The target was a 2Fe-2S iron-sulfur cluster binding domain protein from Corynebacterium.

Target sequence: MSDSADNDTVHTDTNNTTTNSNPAHHTVDIEDETHYFAWPKGKVLLDALLDAGVDAPYSCHMGECGACQCTVEGGETHMLANQVLSTYDIEDDQRLACQTIRDEEGPYEISYWF

Starting minibinder sequence: GLSEEERELFIKMLKKFYNFVQIEARYAIHMAAYLKGGGPPSPPPTPPPKVSEERLREFMERLFELYEKAVQ

Structure prediction before any mutation:
């Protein structure tokens, strides 16, 4: 089995949270501040934000309450579960951060402003 | 009127305002239900992230400017 990953996926600078899977080039606008964060493939957006030290809102973690609703722009995504957002909301780039997986490289722009 | 670019921005800003109201209303409804249920032992609903008065004012001023231009 040949994987496409380089053998250099881990580096000696391990005190840094950045990995080779995705650079910290995505942004989130929350509480009047913009932060850069890394969003590894397969990780839900909420976890990526929390791992970056961003105090993103959440409650249920299950796609049921809507506390994590945010705007996601910059590329395709999908949600693992959604009992809150209508088709209109999704067409308007609204997403549940606790359920959202990126489908492209980005950079994605996330906003909790509205 | 508005240019095509300004029209798209105006519509986008209206949708952002709608989302803001929807999120705040959902929180208010959940908080009211939490309080009616006697509060603890359930955790209270998580409030939306804060929006500074200055940023909200700047948003509303820009939205109003686009509206005024749109109606001329």
């Amino acid at each position: 089995m040949s994987d496409s990953a380089d053998n250099d996926t881990v580096h000696t600078d391990t005190n840094n949270t950045t990995t080779n899977s995705n650079p910290a080039h995505h942004t989130v606008d929350i509480e009047d501040e913009t932060h850069y964060f890394a969003w590894p493939k397969g990780k839900v957006l909420l976890d990526a934000l929390l791992d970056a030290g961003v105090d993103a809102p959440y409650s249920c973690h299950m796609g049921e309450c809507g506390a994590c609703q945010c705007t996601v722009e910059g590329g395709e995504t999908h949600m693992l579960a959604n009992q809150v957002l209508s088709t209109y909301d999704i067409e308007d780039d609204q997403r549940l951060a606790c359920q959202t997986i990126r489908d492209e490289e980005g950079p994605y722009e996330i906003s909790y402003w509205f | 009127g508005l240019s095509e670019e300004e029209r798209e921005l105006f519509i986008k800003m209206l949708k952002k305002f709608y989302n803001f109201v929807q999120i705040e209303a959902r929180y208010a409804i959940h908080m009211a239900a939490y309080l009616k249920g006697g509060g603890p032992p359930s955790p209270p609903p998580t409030p939306p992230p804060k929006v500074s008065e200055e940023r909200l004012r700047e948003f509303m001023e820009r939205l109003f400017e686009l509206y005024e231009k749109a109606v001329q």

No experiment stood behind these structures or binding outcomes; all were computed predictions.

Against the starting design, our current lead, Ile23His likely lost on binding by a wide margin. Ile23, in the binder's first helix, had packed against the target's Gln69, but the histidine mutant could not be placed reliably on the target. A flat, polar ring may have been a poor substitute for a branched hydrocarbon there.

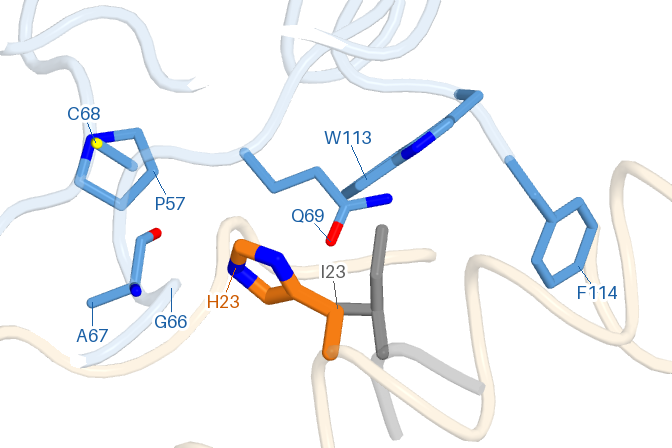
Ile23His near the target's Gln69, Trp113 and Phe114, with the old side chain in gray, the new one in orange and target residues in blue. Dashes in these pictures mark polar contacts in a single prediction; the text follows the consensus of the predictions, so the two can differ.

Swapping in Thr46Gln, Pro49Ala and Leu56Met was predicted to leave a much weaker binder, with no dependable binding geometry. In the binder's loop, Thr46 had touched the target's Pro57 and hydrogen-bonded to its Tyr58 backbone, while Pro49 lay against the target's Ile30, Pro57 and Tyr112. Leu56, in the second helix, had rested on the target's Trp113. This mutant alone could not tell us which mutation mattered.

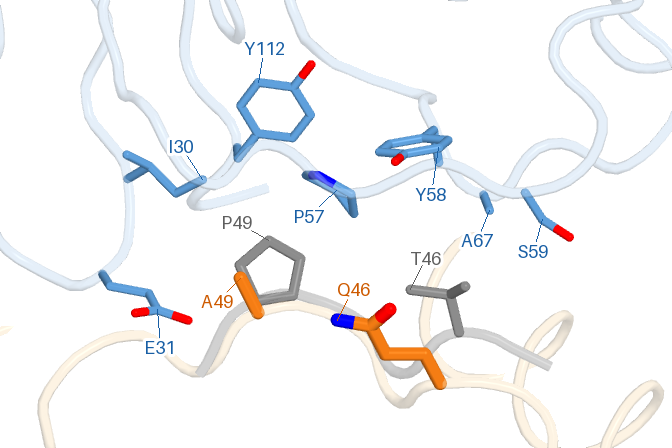
Pro49Ala and Thr46Gln, overlaid on the earlier design's pose, near the target's Ile30, Pro57, Tyr58 and Tyr112.

Modeling suggested that, upon Ile23Thr, the binder lost much of its affinity, and its position on the target became uncertain. Threonine kept isoleucine's branching next to the backbone, but was shorter and carried a hydroxyl. With histidine's result, this suggested that the spot against the target's Gln69 disliked polar side chains.

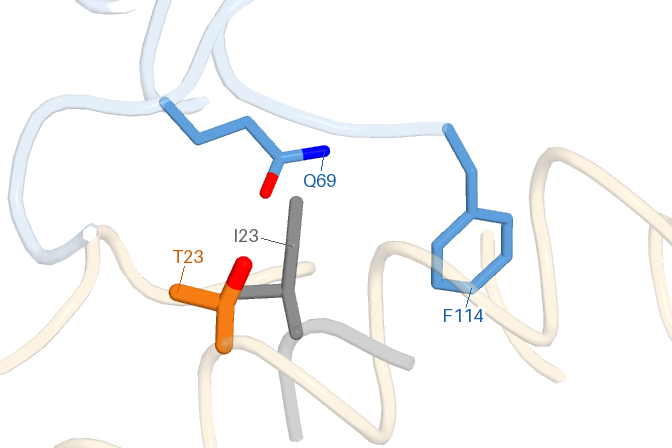
Ile23Thr with the target's Gln69 and Phe114.

After Lys15Arg, Asn19Met and Arg26Glu, all in the first helix, the binder likely bound far more loosely. Lys15 had leaned on the target's Asp92, and Asn19 had hydrogen-bonded to that aspartate while touching the target's Gln94. Arg26 had packed on the target's Gly66 and hydrogen-bonded to its backbone and to Gln69. No trustworthy complex emerged. Methionine lacked asparagine's amide, and glutamate brought negative charge toward an acidic target, so either could have contributed.

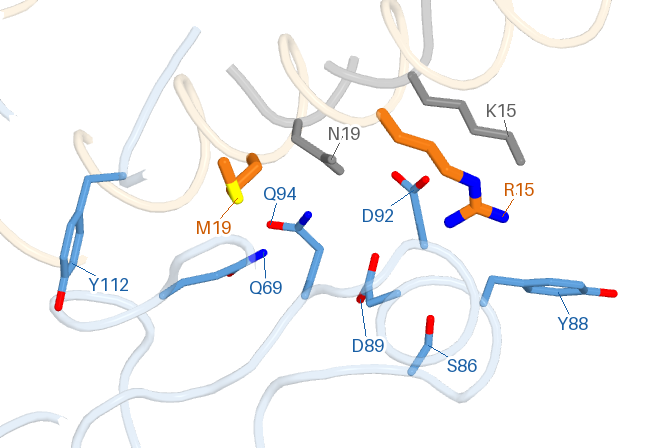
Asn19Met and Lys15Arg near the target's Asp89, Asp92 and Gln94.

For the binder carrying Pro49Arg, the predicted association was strongly disfavored relative to the current lead, and the docking was unresolved. Proline had offered a compact nonpolar ring to the target's Ile30, Pro57 and Tyr112. A long, charged arginine probably suited that patch poorly, and may also have let the binder's loop move more freely.

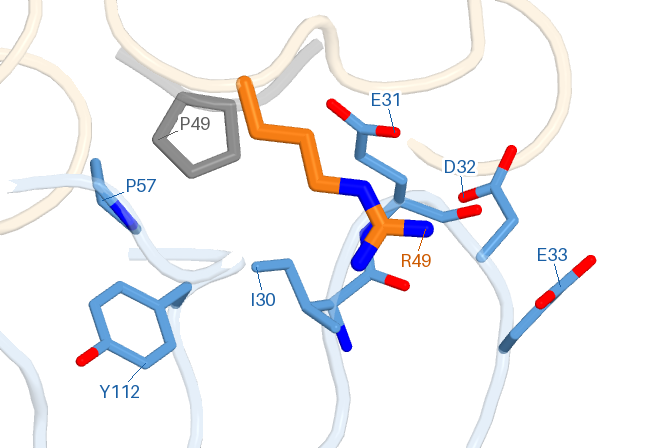
Pro49Arg, overlaid on the earlier design's pose, among the target's Ile30, Glu31, Pro57 and Tyr112.

Against the current lead, His30Asn likely lost on binding. This first-helix position only grazed the target's Cys65, whether it held histidine or asparagine. Farther away, the backbone of the binder's Lys50 lost its hydrogen bond to the target's Glu31. That may have contributed, although the local contacts did not explain why it happened.

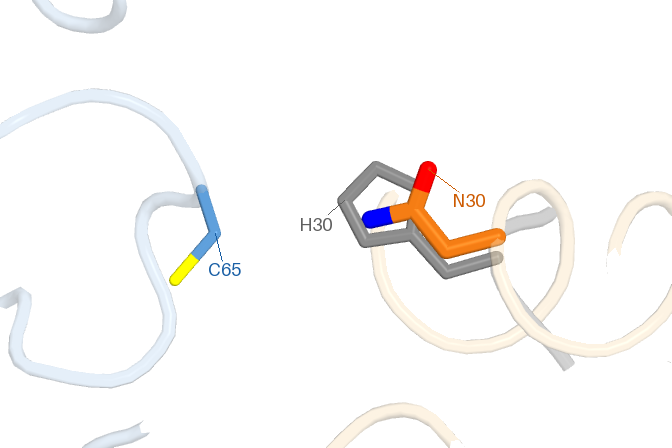
His30Asn beside the target's Cys65.

Swapping in Arg26Asn was expected to weaken binding greatly, and left no convincing arrangement of the two proteins. Arginine had reached from the first helix to hydrogen-bond with the target's Gly66 backbone and Gln69. Asparagine could donate hydrogen bonds too, but was much shorter and uncharged, so reach, positive charge or both appeared to matter.

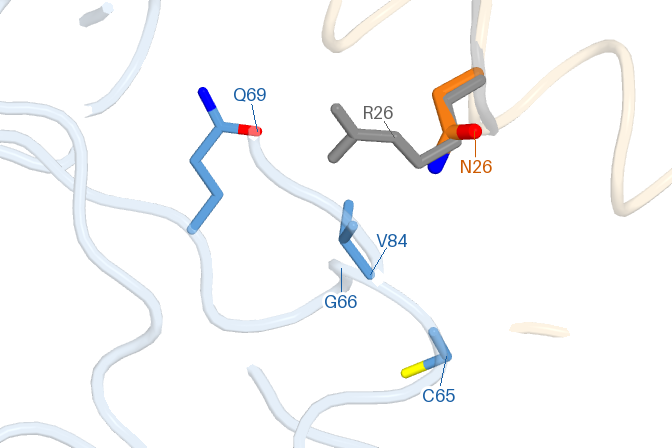
Arg26Asn, overlaid on the earlier design's pose, near the target's Gly66 and Gln69.

Modeling suggested that, upon Pro49Ala alone, the binder suffered a large drop in affinity and again had no well-defined place on the target. This mutation was therefore enough to account for the earlier triple mutant that contained it. Being small and nonpolar did not suffice against the target's Ile30, Pro57 and Tyr112, which pointed to proline's ring shape or its stiffening of the loop.

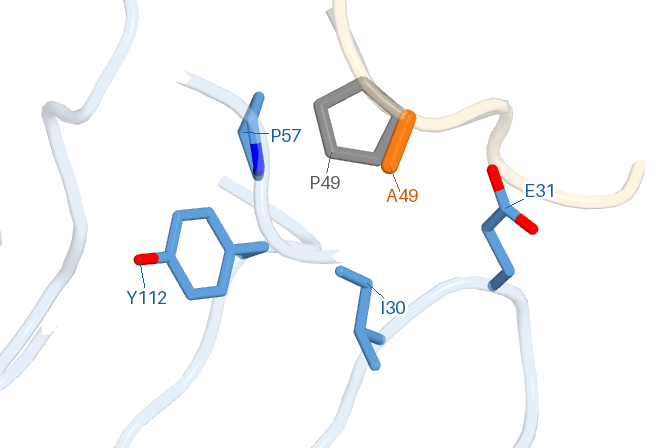
Pro49Ala, overlaid on the earlier design's pose, with the target's Ile30, Glu31, Pro57 and Tyr112.

After Asn19Asp, Phe20Val and Pro49Arg, the binder likely held on far more weakly, and the modeled complex was unreliable. Aspartate put a negative charge where Asn19 had hydrogen-bonded to the target's Asp92, and valine removed the aromatic ring that had met the target's Phe114. Both looked unfavorable chemically, but Pro49Arg had already been very costly by itself, so we could not judge them separately.

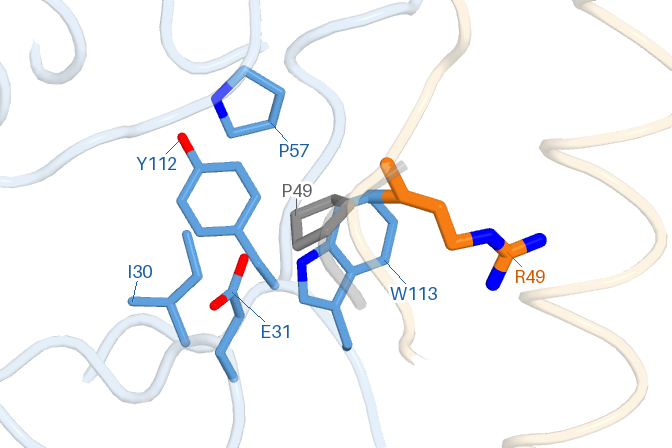
Pro49Arg near the target's Ile30, Pro57, Tyr112 and Trp113.

For the binder carrying Lys16Arg, Gln22Gly and Lys50Glu, the computed association was heavily disfavored relative to the current lead, with no credible pose. In the first helix, Lys16 had lain against the target's Phe114, and Gln22 had brushed its Gln69 and Asp89. Lys50 had bonded to the target's Glu31 through its backbone, which glutamate could in principle also do. Glycine may have loosened the helix, or the new glutamate may have been repelled by Glu31, but neither was tested alone.

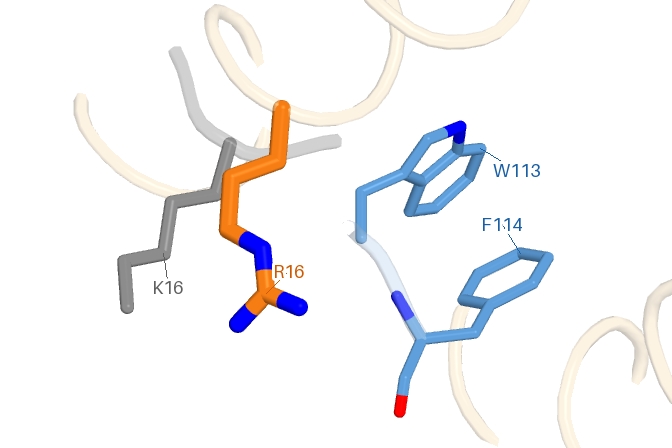
Lys16Arg beside the target's Trp113 and Phe114.

Against the current lead, His30Gln likely lost heavily on binding. Histidine had made only glancing contact with the target's Cys65, yet with glutamine the binder could no longer be positioned with any certainty. So faint a contact did not explain so large an effect.

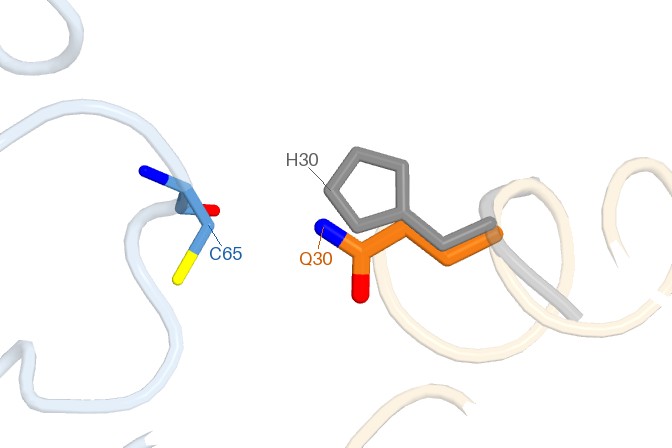
His30Gln, overlaid on the earlier design's pose, next to the target's Cys65.

Swapping in Tyr18Asn, Val51Ile and Ser52Thr left a binder predicted to be weaker. In the loop, Ile51 kept valine's contact with the target's Trp113 and also reached Phe114, while Thr52 kept serine's hydrogen bond to the target's Asp32 and added packing there. However, Asn18 in the first helix gave up tyrosine's light touch on the target's Asp89, and the binder's Leu56 came off Trp113. The extra bulk in the loop may have displaced that leucine, though we could not single out a cause.

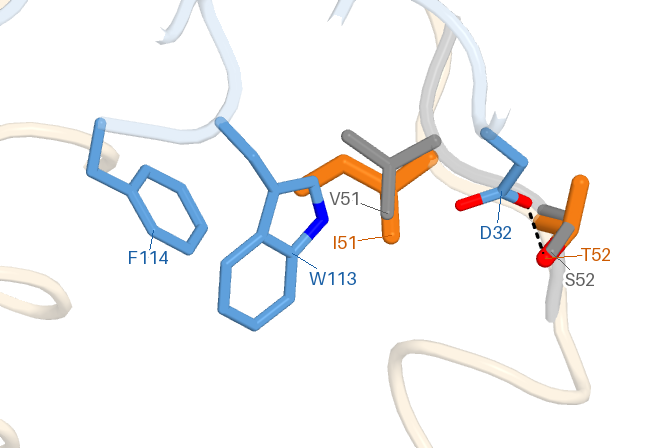
Val51Ile and Ser52Thr with the target's Asp32, Trp113 and Phe114.

Modeling suggested that, upon Arg26Asn, Lys50Ile and Arg55Tyr, the binder's affinity fell sharply, and no clear binding mode remained. Arg55, in the second helix, had formed salt bridges with the target's Asp29 and Asp32 and packed on its Trp113. Tyrosine could not replace that charge, and Lys50Ile removed another positive charge near the target's Glu31. Still, Arg26Asn alone had caused a large loss, so the cost of the other mutations stayed unknown.

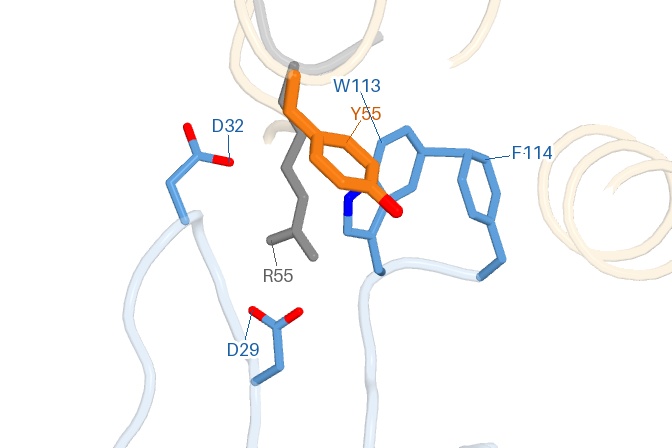
Arg55Tyr, overlaid on the earlier design's pose, near the target's Asp29, Asp32, Trp113 and Phe114.

After Lys16Leu, the binder likely bound much more loosely, and where it sat was left in doubt. Leucine might have seemed a natural partner for the target's Phe114, on which lysine had packed. But Phe114 ended the target sequence, and lysine's flexible chain and positive tip may have better suited both the ring and the terminal carboxylate.

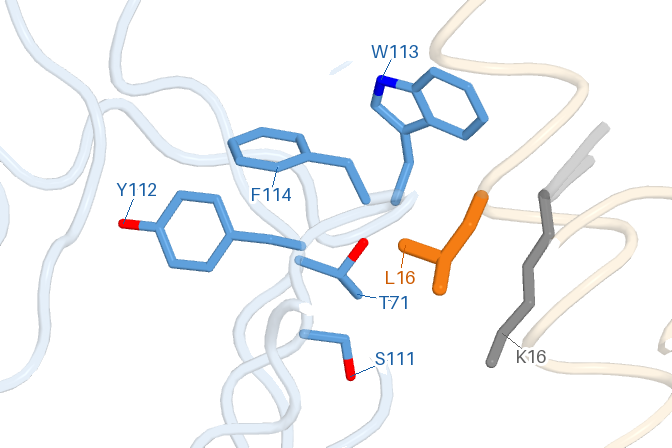
Lys16Leu near the target's Tyr112, Trp113 and Phe114.

For the binder carrying His30Gln, Leu56Met and Glu58Lys, the predicted association was favored over the current lead. Gln30 now hydrogen-bonded to the backbone of the target's Cys65, which histidine had only skimmed. Met56 packed on the target's Phe114, where leucine had used Trp113, and the binder's Val51 gained contact with Phe114 too. Position 58, in the second helix, made no lasting contact as either residue, though lysine may have helped through general attraction to the acidic target. Since His30Gln alone had fared so poorly, the gain could only be credited to the combination. All three mutations were carried forward as the new lead.

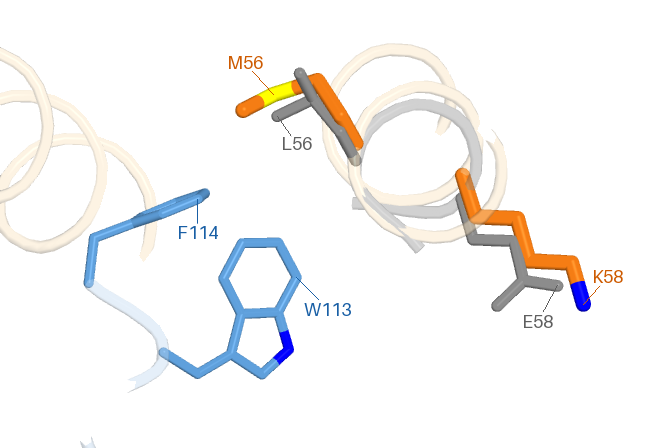
Leu56Met and Glu58Lys with the target's Trp113 and Phe114.

Against that new lead, Ile23Val likely won on binding. Valine kept the packing on the target's Gln69 and added contact with its Trp113. Along the same binder helix, Lys16 gained a hydrogen bond to the Trp113 backbone, Asn19 packed against Trp113, and Gln22 hydrogen-bonded to Gln69, while Arg55 in the second helix left Trp113. Trimming one carbon may have let the helix and the tryptophan settle closer together. Valine was nearly threonine's shape without the hydroxyl, which supported a nonpolar preference, although the two were tested in different leads. This mutation was kept.

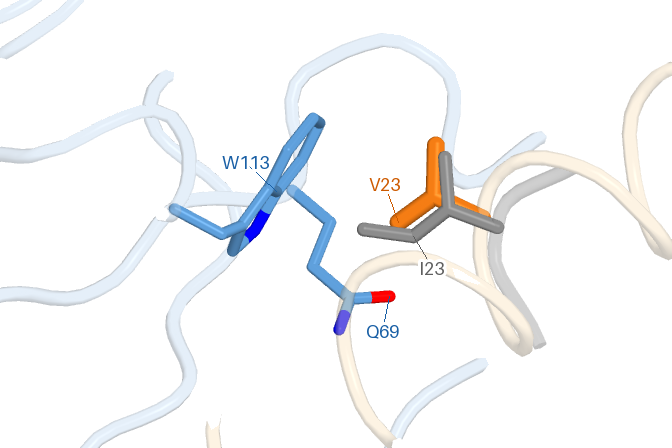
Ile23Val with the target's Gln69 and Trp113.

The best design overall thus carried Ile23Val, His30Gln, Leu56Met and Glu58Lys. It was predicted to bind far better than the starting design, and its interface was modeled with confidence.

Final sequence: GLSEEERELFIKMLKKFYNFVQVEARYAIQMAAYLKGGGPPSPPPTPPPKVSEERMRKFMERLFELYEKAVQ

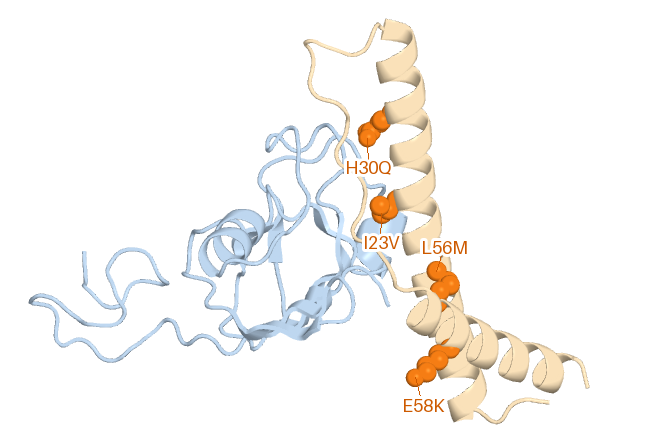
The whole final complex, with the target in pale blue, the binder in pale orange and side chains that differ from the start as orange spheres.

So what did this target want from a binder? The predictions favored enclosing its terminal aromatic residues. The binder's Lys16, Phe17, Phe20, Val51, Arg55, Met56 and Phe59 gathered around Phe114, while Asn19, Val23 and Pro49 lay against Trp113. Single mutations argued most directly for a small, branched nonpolar residue at binder position 23, lysine over leucine at 16, a long, positive arginine at 26 for the target's Gly66 and Gln69, and proline at 49 for its Ile30, Pro57 and Tyr112.

Around that core, the models favored polar partners for the target's acidic side chains and exposed backbone, though these were not tested individually. The binder's Arg55 met Asp29 and Asp32, Ser52 met Asp32, Asn19 met Asp92, Gln22 met Gln69 and Asp89, and Thr46 met the Tyr58 backbone. Glutamine at binder position 30 reached the target's Cys65 backbone, but was favored only in company with Met56 and Lys58. The predictions advised against polar residues at 23, asparagine at 30, replacing the proline at 49, and giving up the long, basic side chains at 16 and 26.